The target is an Asp23/Gls24 family envelope stress response protein from Actinomycetes.

Target sequence: MSSDEAPDQAEAVATAVLAVPGVHSLHAGLLGEAATYLPGRRVNGVRLGADDCEVHVVLAWDVPVLETADRVRVAVEPLVAGPVHVTVEDLAPQADQP

Starting nanobody, numbered sequentially along the chain: DVQLVESGGGLVHPGGSLRLSCAASGRTFSIIIMGWFRQAPGKDREFVAAILWSVGITYYADSVQGRFTISRDNDKNSVYLQMNSLKPEDTAVYYCAAASEVVKVTDPEKYSYWGRGTQVTVSS

Folding the sequences together gives this model.
């Protein structure tokens, strides 16, 4: 399987996560351990295992955290074949964004 | 480099339908998101719809949800916007856009490639 010539599944997952209202950004972990490494690029906050998917997010500080994390899980589920684990790494100010 | 060419705009009556097409050429293998934006006179460009290129997941602005459908044809490197139940407030220039990076689908500033636009006019 040649994954280095087409948009990666991790990129689709990351895009879907960012589309969820209340998600500020994706978080690669302190050492970059929560990321997918591709030729010439990195997808923060997504780690695709053999049987599962981890997503790591920063949420806006004023959102319902558990509900927003669940919406992230639901948004990612159709893109992957196994359970989706959502980690909220941090909260960030996202005031006044449209 | 990616080039985008829109077609299918025109004049229709309220309640009518149009189908817009956008053909992509060039380095299309790098595209992550294809989307449609629109701009009415005197207003900012606004998000209409987007599709994740590789997996076909779609997103819609609230104002068009249920009336517009975005789709793609990978063999033709094309996306389509089926617009049904058109209203005068849908009158705008419609732009096709593409991004080769992970970005928020609704943010026009993050799309790197843009077509020239096609006019849609909904008038009685």
């Amino acid at each position: 399987m040649s994954s280095d010539e087409a948009p990666d599944q991790a990129e689709a997952v990351a895009t879907a996560v960012l589309a969820v209202p209340g998600v500020h950004s994706l978080h690669a972990g302190l050492l970059g351990e929560a990321a997918t490494y591709l030729p010439g690029r990195r997808v923060n906050g997504v780690r695709l295992g053999a049987d599962d998917c981890e997503v790591h997010v920063v949420l806006a500080w004023d959102v319902p955290v558990l509900e927003t994390a669940d919406r992230v899980r639901v948004a990612v589920e159709p893109l992957v074949a196994g359970p989706v684990h959502v980690t909220v790494e941090d909260l960030a100010p996202q005031a006044d964004q449209p | 480099d990616v080039q985008l060419v829109e077609s299918g705009g025109g004049l229709v009556h309220p309640g009518g339908s149009l189908r817009l097409s956008c053909a992509a050429s060039g380095r299309t293998f790098s595209i992550i998101i294809m989307g449609w934006f629109r701009q009415a006179p005197g207003k900012d460009r606004e998000f209409v719809a987007a599709i994740l290129w590789s997996v076909g997941i779609t997103y819609y602005a609230d104002s068009v949800q249920g009336r517009f459908t975005i789709s793609r044809d990978n063999d033709k490197n094309s996306v389509y916007l089926q617009m049904n139940s058109l209203k005068p407030e849908d009158t705008a220039v419609y732009y096709c856009a593409a991004a080769s990076e992970v970005v928020k689908v609704t943010d026009p500033e993050k799309y790197s490639y843009w077509g020239r636009g096609t006019q849609v006019t909904v008038s009685s």

All structures here are predictions, and every verdict on binding is computed from them rather than measured.

## Y59L and K104Y

The binder's Tyr59 in CDR2 rests on the target's Ala19, and its Lys104 in CDR3 on Leu18. What happens with leucine at 59 and tyrosine at 104?

Predicted affinity falls sharply, and no reliable pose emerges. Either mutation could be responsible. The starting design remains the incumbent, the best so far.

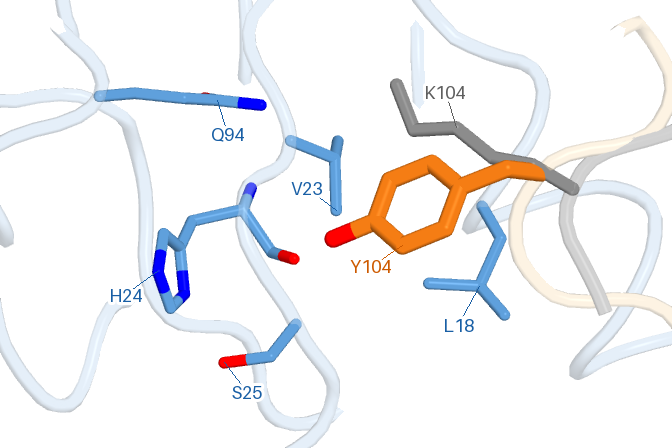
K104Y overlaid on the incumbent's pose near target Leu18, Val23 and His24, with the old side chain gray, the new one orange and target residues blue. Only one of the repeated predictions is pictured each time, with dashes for its possible hydrogen bonds; a bond that most other predictions lack is treated as absent in the text.

## V105F

Val105 in CDR3 only grazes the target's Thr15 and Ala19. How does a larger phenylalanine fare?

This mutant scores far below the incumbent and cannot be placed with confidence. The ring may be too bulky so close to the target helix.

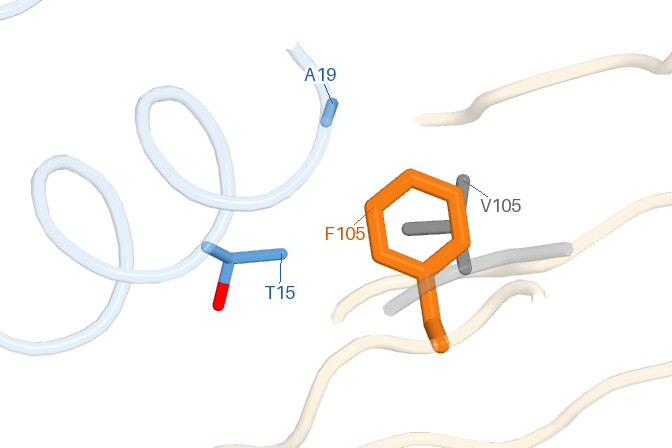
V105F beside target Thr15 and Ala19.

## I32F and V102E

Ile32 in CDR1 lies against the target's Pro7 and Glu11, and Val102 in CDR3 against Glu11 and Ala14. What do a ring and an acid do here?

Together they are predicted to impair binding severely, leaving the pose uncertain. Glu102 could repel the target's Glu11, or Phe32 could crowd it.

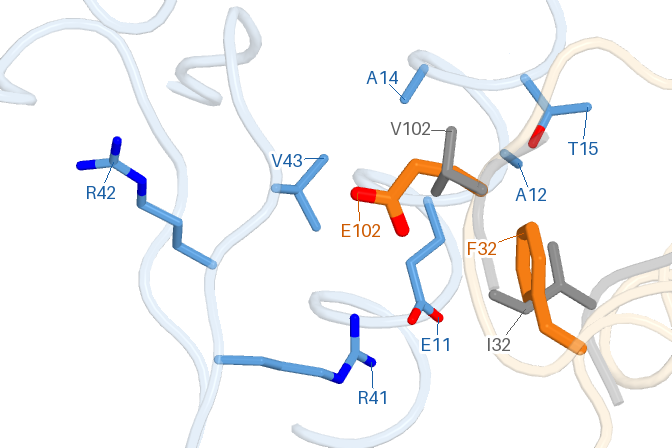
V102E and I32F near target Glu11, Ala14 and Arg41.

## V103W

Val103 in CDR3 brushes the target's Thr15 and Leu18. What does tryptophan make of that position?

Predicted affinity decreases steeply, with no dependable pose. Light contact need not mean spare room, and the indole probably does not fit.

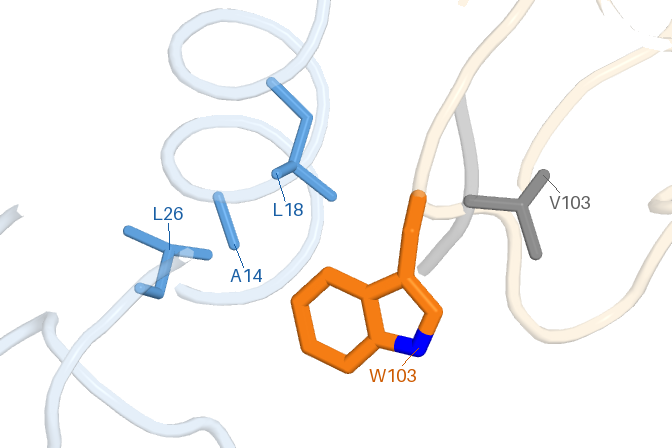
V103W overlaid on the incumbent's pose near target Ala14, Leu18 and Leu26.

## S30R

Ser30 in CDR1 makes slight contact with the target's Pro7. How does a long, positively charged arginine compare?

Predicted affinity rises, and S30R is carried forward. Arg30 forms a salt bridge with the target's Glu11 and touches Ser3, while the binder's Phe29 settles against target Glu5. The charge pair likely outweighs any repulsion from the target's nearby Arg41.

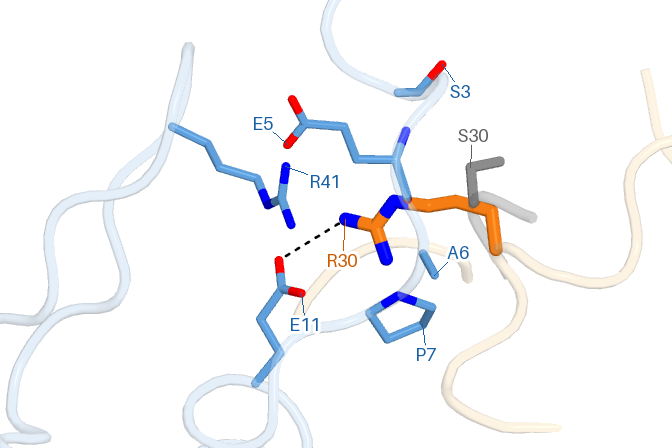
S30R with target Ser3, Glu11 and Arg41.

## V103I

Back at Val103, on the edge of the target's Thr15 and Leu18, what does one extra carbon do?

The mutant scores above the incumbent and replaces it. Ile103 touches the same residues just as lightly, so its own contacts do not explain the gain. Elsewhere, the binder's Leu52 picks up target Ala12 and its Ile33 eases off Thr15, suggesting a subtle resettling.

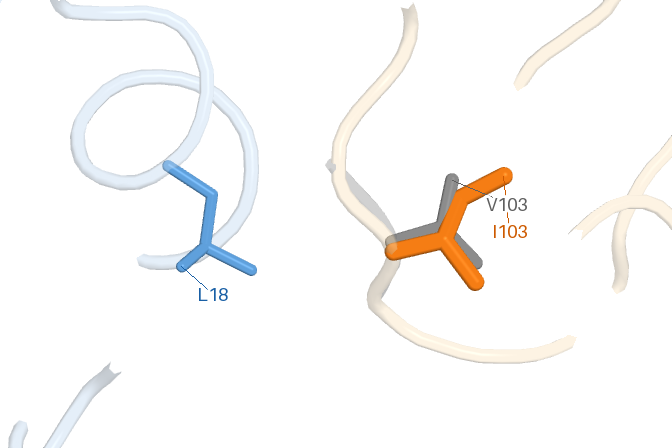
V103I beside target Leu18.

## F29Y and D107N

Phe29 in CDR1 now only skims the target's Glu5, and Asp107 in CDR3 sits near the like-charged target Asp96. Does adding a hydroxyl to one and neutralizing the other matter?

Predicted affinity is essentially unchanged, so neither is kept. Tyr29 leans on Glu5, and Asn107 grazes the target's Gln97 and Pro98. These chain ends may be too flexible to contribute much.

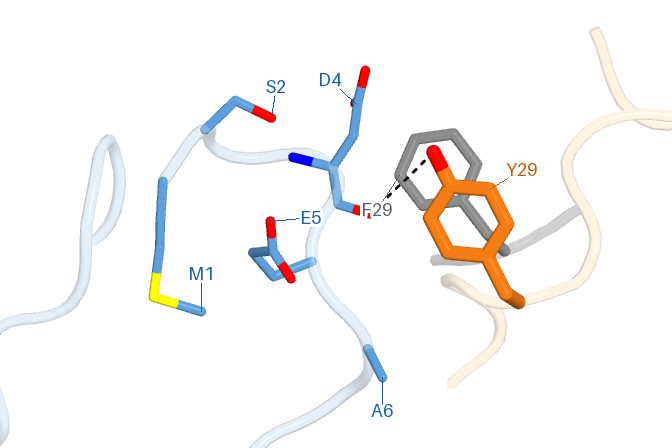
F29Y near target Asp4, Glu5 and Ala6.

## I57S

Ile57 in CDR2 packs against the target's Leu79. What follows from a small, polar serine?

Predicted affinity falls a long way. Ser57 holds no stable contact, the pose moves, and the binder's Val55 also loses Leu79. This hydrophobic patch appears to anchor CDR2.

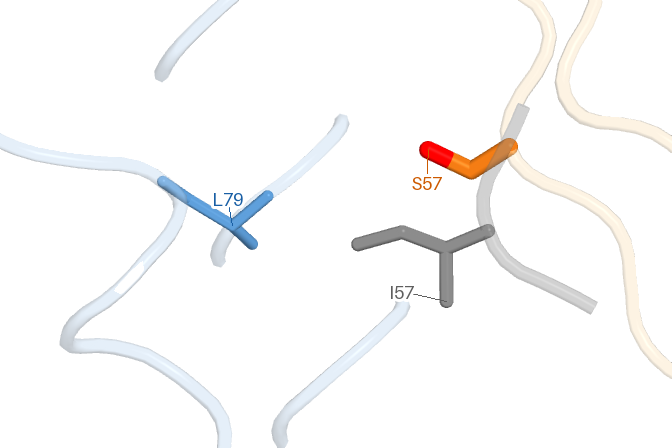
I57S opposite target Leu79.

## I33T and I103F

Ile33 in CDR1 lightly touches the target's Thr15, and Ile103 both Thr15 and Leu18. How do threonine and phenylalanine fare in their places?

The pair scores far below the incumbent. Both keep those faint contacts, but the binder shifts and its Leu52 leaves target Ala12. A poorly fitting ring at 103 would echo the tryptophan result, though Thr33 may share the blame.

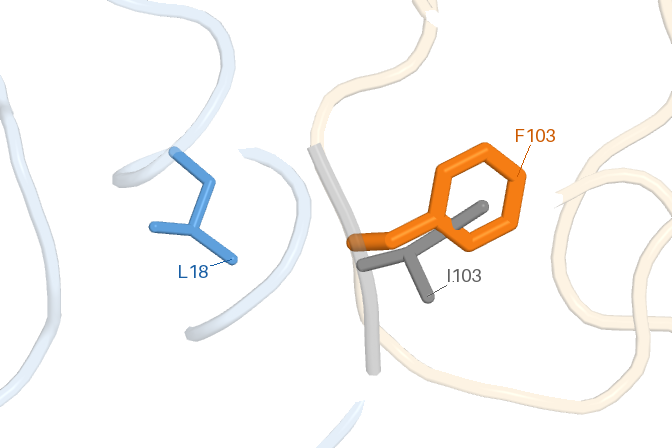
I103F beside target Leu18.

## L52I

Leu52 in CDR2 sits on the target's Ala12 and Thr15. Does moving its branch point make a difference?

Predicted affinity increases, and L52I joins the incumbent. Ile52 keeps both contacts and adds target Ala16, while the binder's Ile33 regains Thr15 and its Val55 reaches Ala12. Isoleucine's shape seems to suit this alanine-rich helix face.

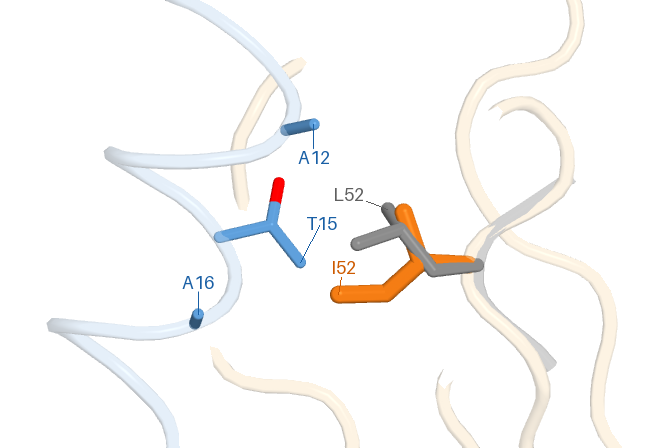
L52I against target Ala12, Thr15 and Ala16.

## I57L

What does the reverse swap do at Ile57, which covers the target's Leu79?

The mutant scores about level with the incumbent, which stays. Leu57 still covers Leu79, although the binder's Arg30 slips off target Arg41. Given the serine result, hydrophobic bulk probably matters more here than branching.

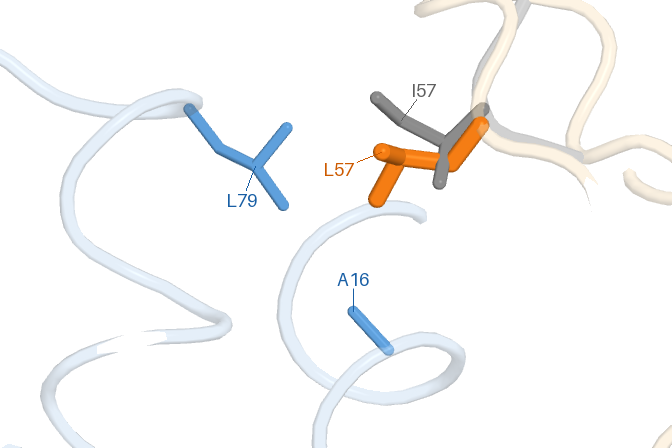
I57L with target Ala16 and Leu79.

## R30Y

Arg30 pairs with the target's Glu11 and lies against Glu5 and Arg41, the last a like charge. What if neutral tyrosine takes over?

The mutation is predicted to impair binding. Tyr30 finds no lasting contact, which suggests that Arg30's advantage comes from charge and reach more than bulk.

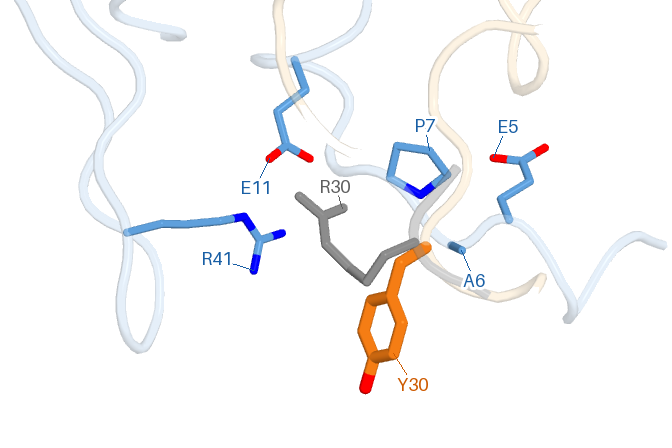
R30Y near target Glu5, Glu11 and Arg41.

## I32V and I52V

Ile32 contacts the target's Pro7 and Glu11, while Ile52 spans Ala12, Thr15 and Ala16. What comes of trimming both to valine?

Predicted affinity decreases greatly. Val32 merely skims target Glu11 and Arg41, and Val52 retains only Thr15. The binder moves and gains contacts elsewhere, but Arg30 loses its salt bridge. The shorter side chains probably underfill the interface, though their effects cannot be separated.

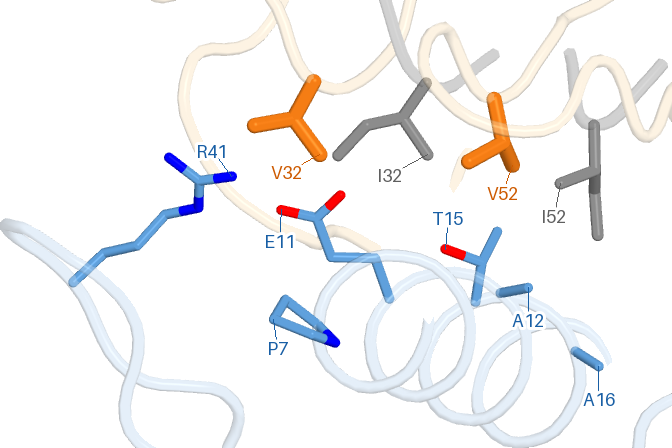
I52V and I32V with target Pro7, Glu11, Ala12, Thr15 and Ala16.

## I33F

Ile33 now rests on the target's Thr15. How does phenylalanine compare?

It scores below the incumbent. Phe33 still meets Thr15, so the contacts leave the loss unexplained; a rigid ring may simply fit less well.

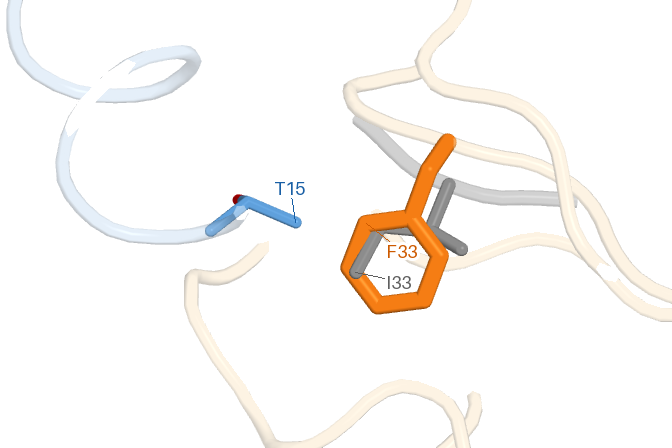
I33F beside target Thr15.

## I33L and K104R

Ile33 lies on the target's Thr15, and Lys104 now hydrogen-bonds to the backbone of target Val23. What do leucine and arginine bring?

The pair is predicted to improve binding, and both are kept. Leu33 stays on Thr15, while Arg104 hydrogen-bonds to the target backbone at Leu18, Val23 and His24. A guanidinium group can bridge several carbonyls, a plausible source of the gain, but neither mutation is tested alone.

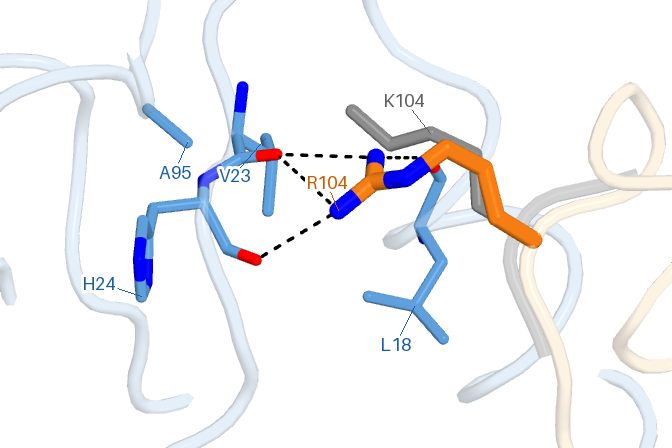
K104R with target Leu18, Val23 and His24.

## R104S

Arg104 reaches the backbone of the target's Leu18, Val23 and His24. How does serine, also a hydrogen-bond donor, fare?

Predicted affinity falls drastically, and no trustworthy pose remains. Serine is probably too short to reach that backbone, so Arg104 stays.

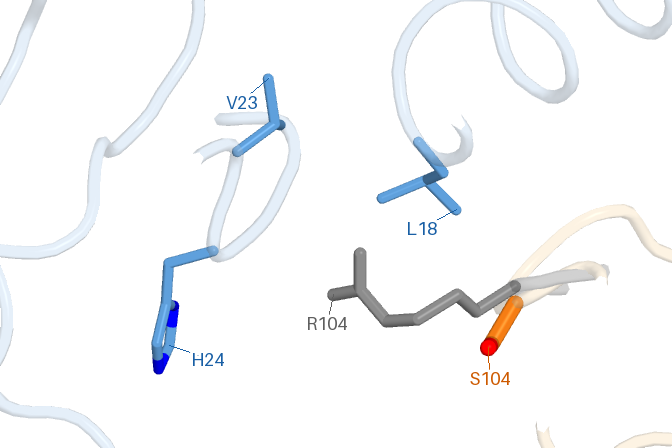
R104S overlaid on the incumbent's pose near target Leu18, Val23 and His24.

## What the target wants

The best design carries S30R, I33L, L52I, V103I and K104R. It scores far above the start, with a confidently predicted interface.

Final sequence: DVQLVESGGGLVHPGGSLRLSCAASGRTFRIILMGWFRQAPGKDREFVAAIIWSVGITYYADSVQGRFTISRDNDKNSVYLQMNSLKPEDTAVYYCAAASEVIRVTDPEKYSYWGRGTQVTVSS

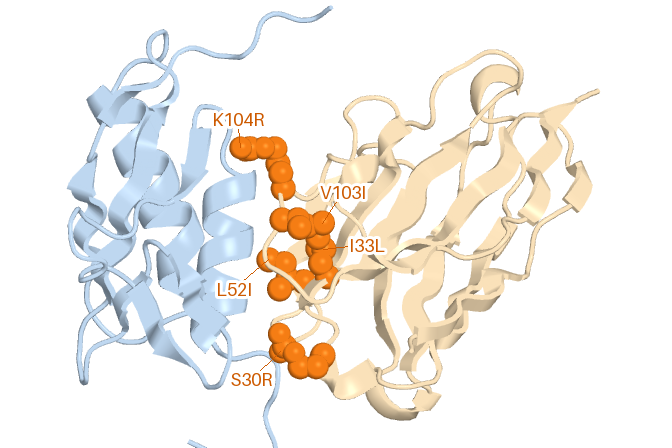
The final complex, with the target pale blue, the binder pale orange and side chains that differ from the start as orange spheres.

The predictions favor close, mostly aliphatic packing along the target helix from Glu11 to Ala19. The binder's Ile32 covers Pro7 and Glu11, Val102 meets Glu11 and Ala14, and Leu33 sits on Thr15. Ile52 spans Ala12, Thr15 and Ala16, while Tyr59 and Val105 flank Ala19. The target's Leu79 is covered by the binder's Val55 and by position 57, where isoleucine or leucine serves. At 103, isoleucine is preferred.

They also favor an arginine at each end of this patch: binder Arg30 to pair with target Glu11, and Arg104 to hydrogen-bond to the backbone of Leu18, Val23 and His24.

They disfavor aromatic rings at binder positions 30, 33, 103 and 105, and serine at 57 or 104. On the weaker evidence of paired mutations, also avoid shortening 32 and 52 or placing an acid at 102, next to the target's Glu11.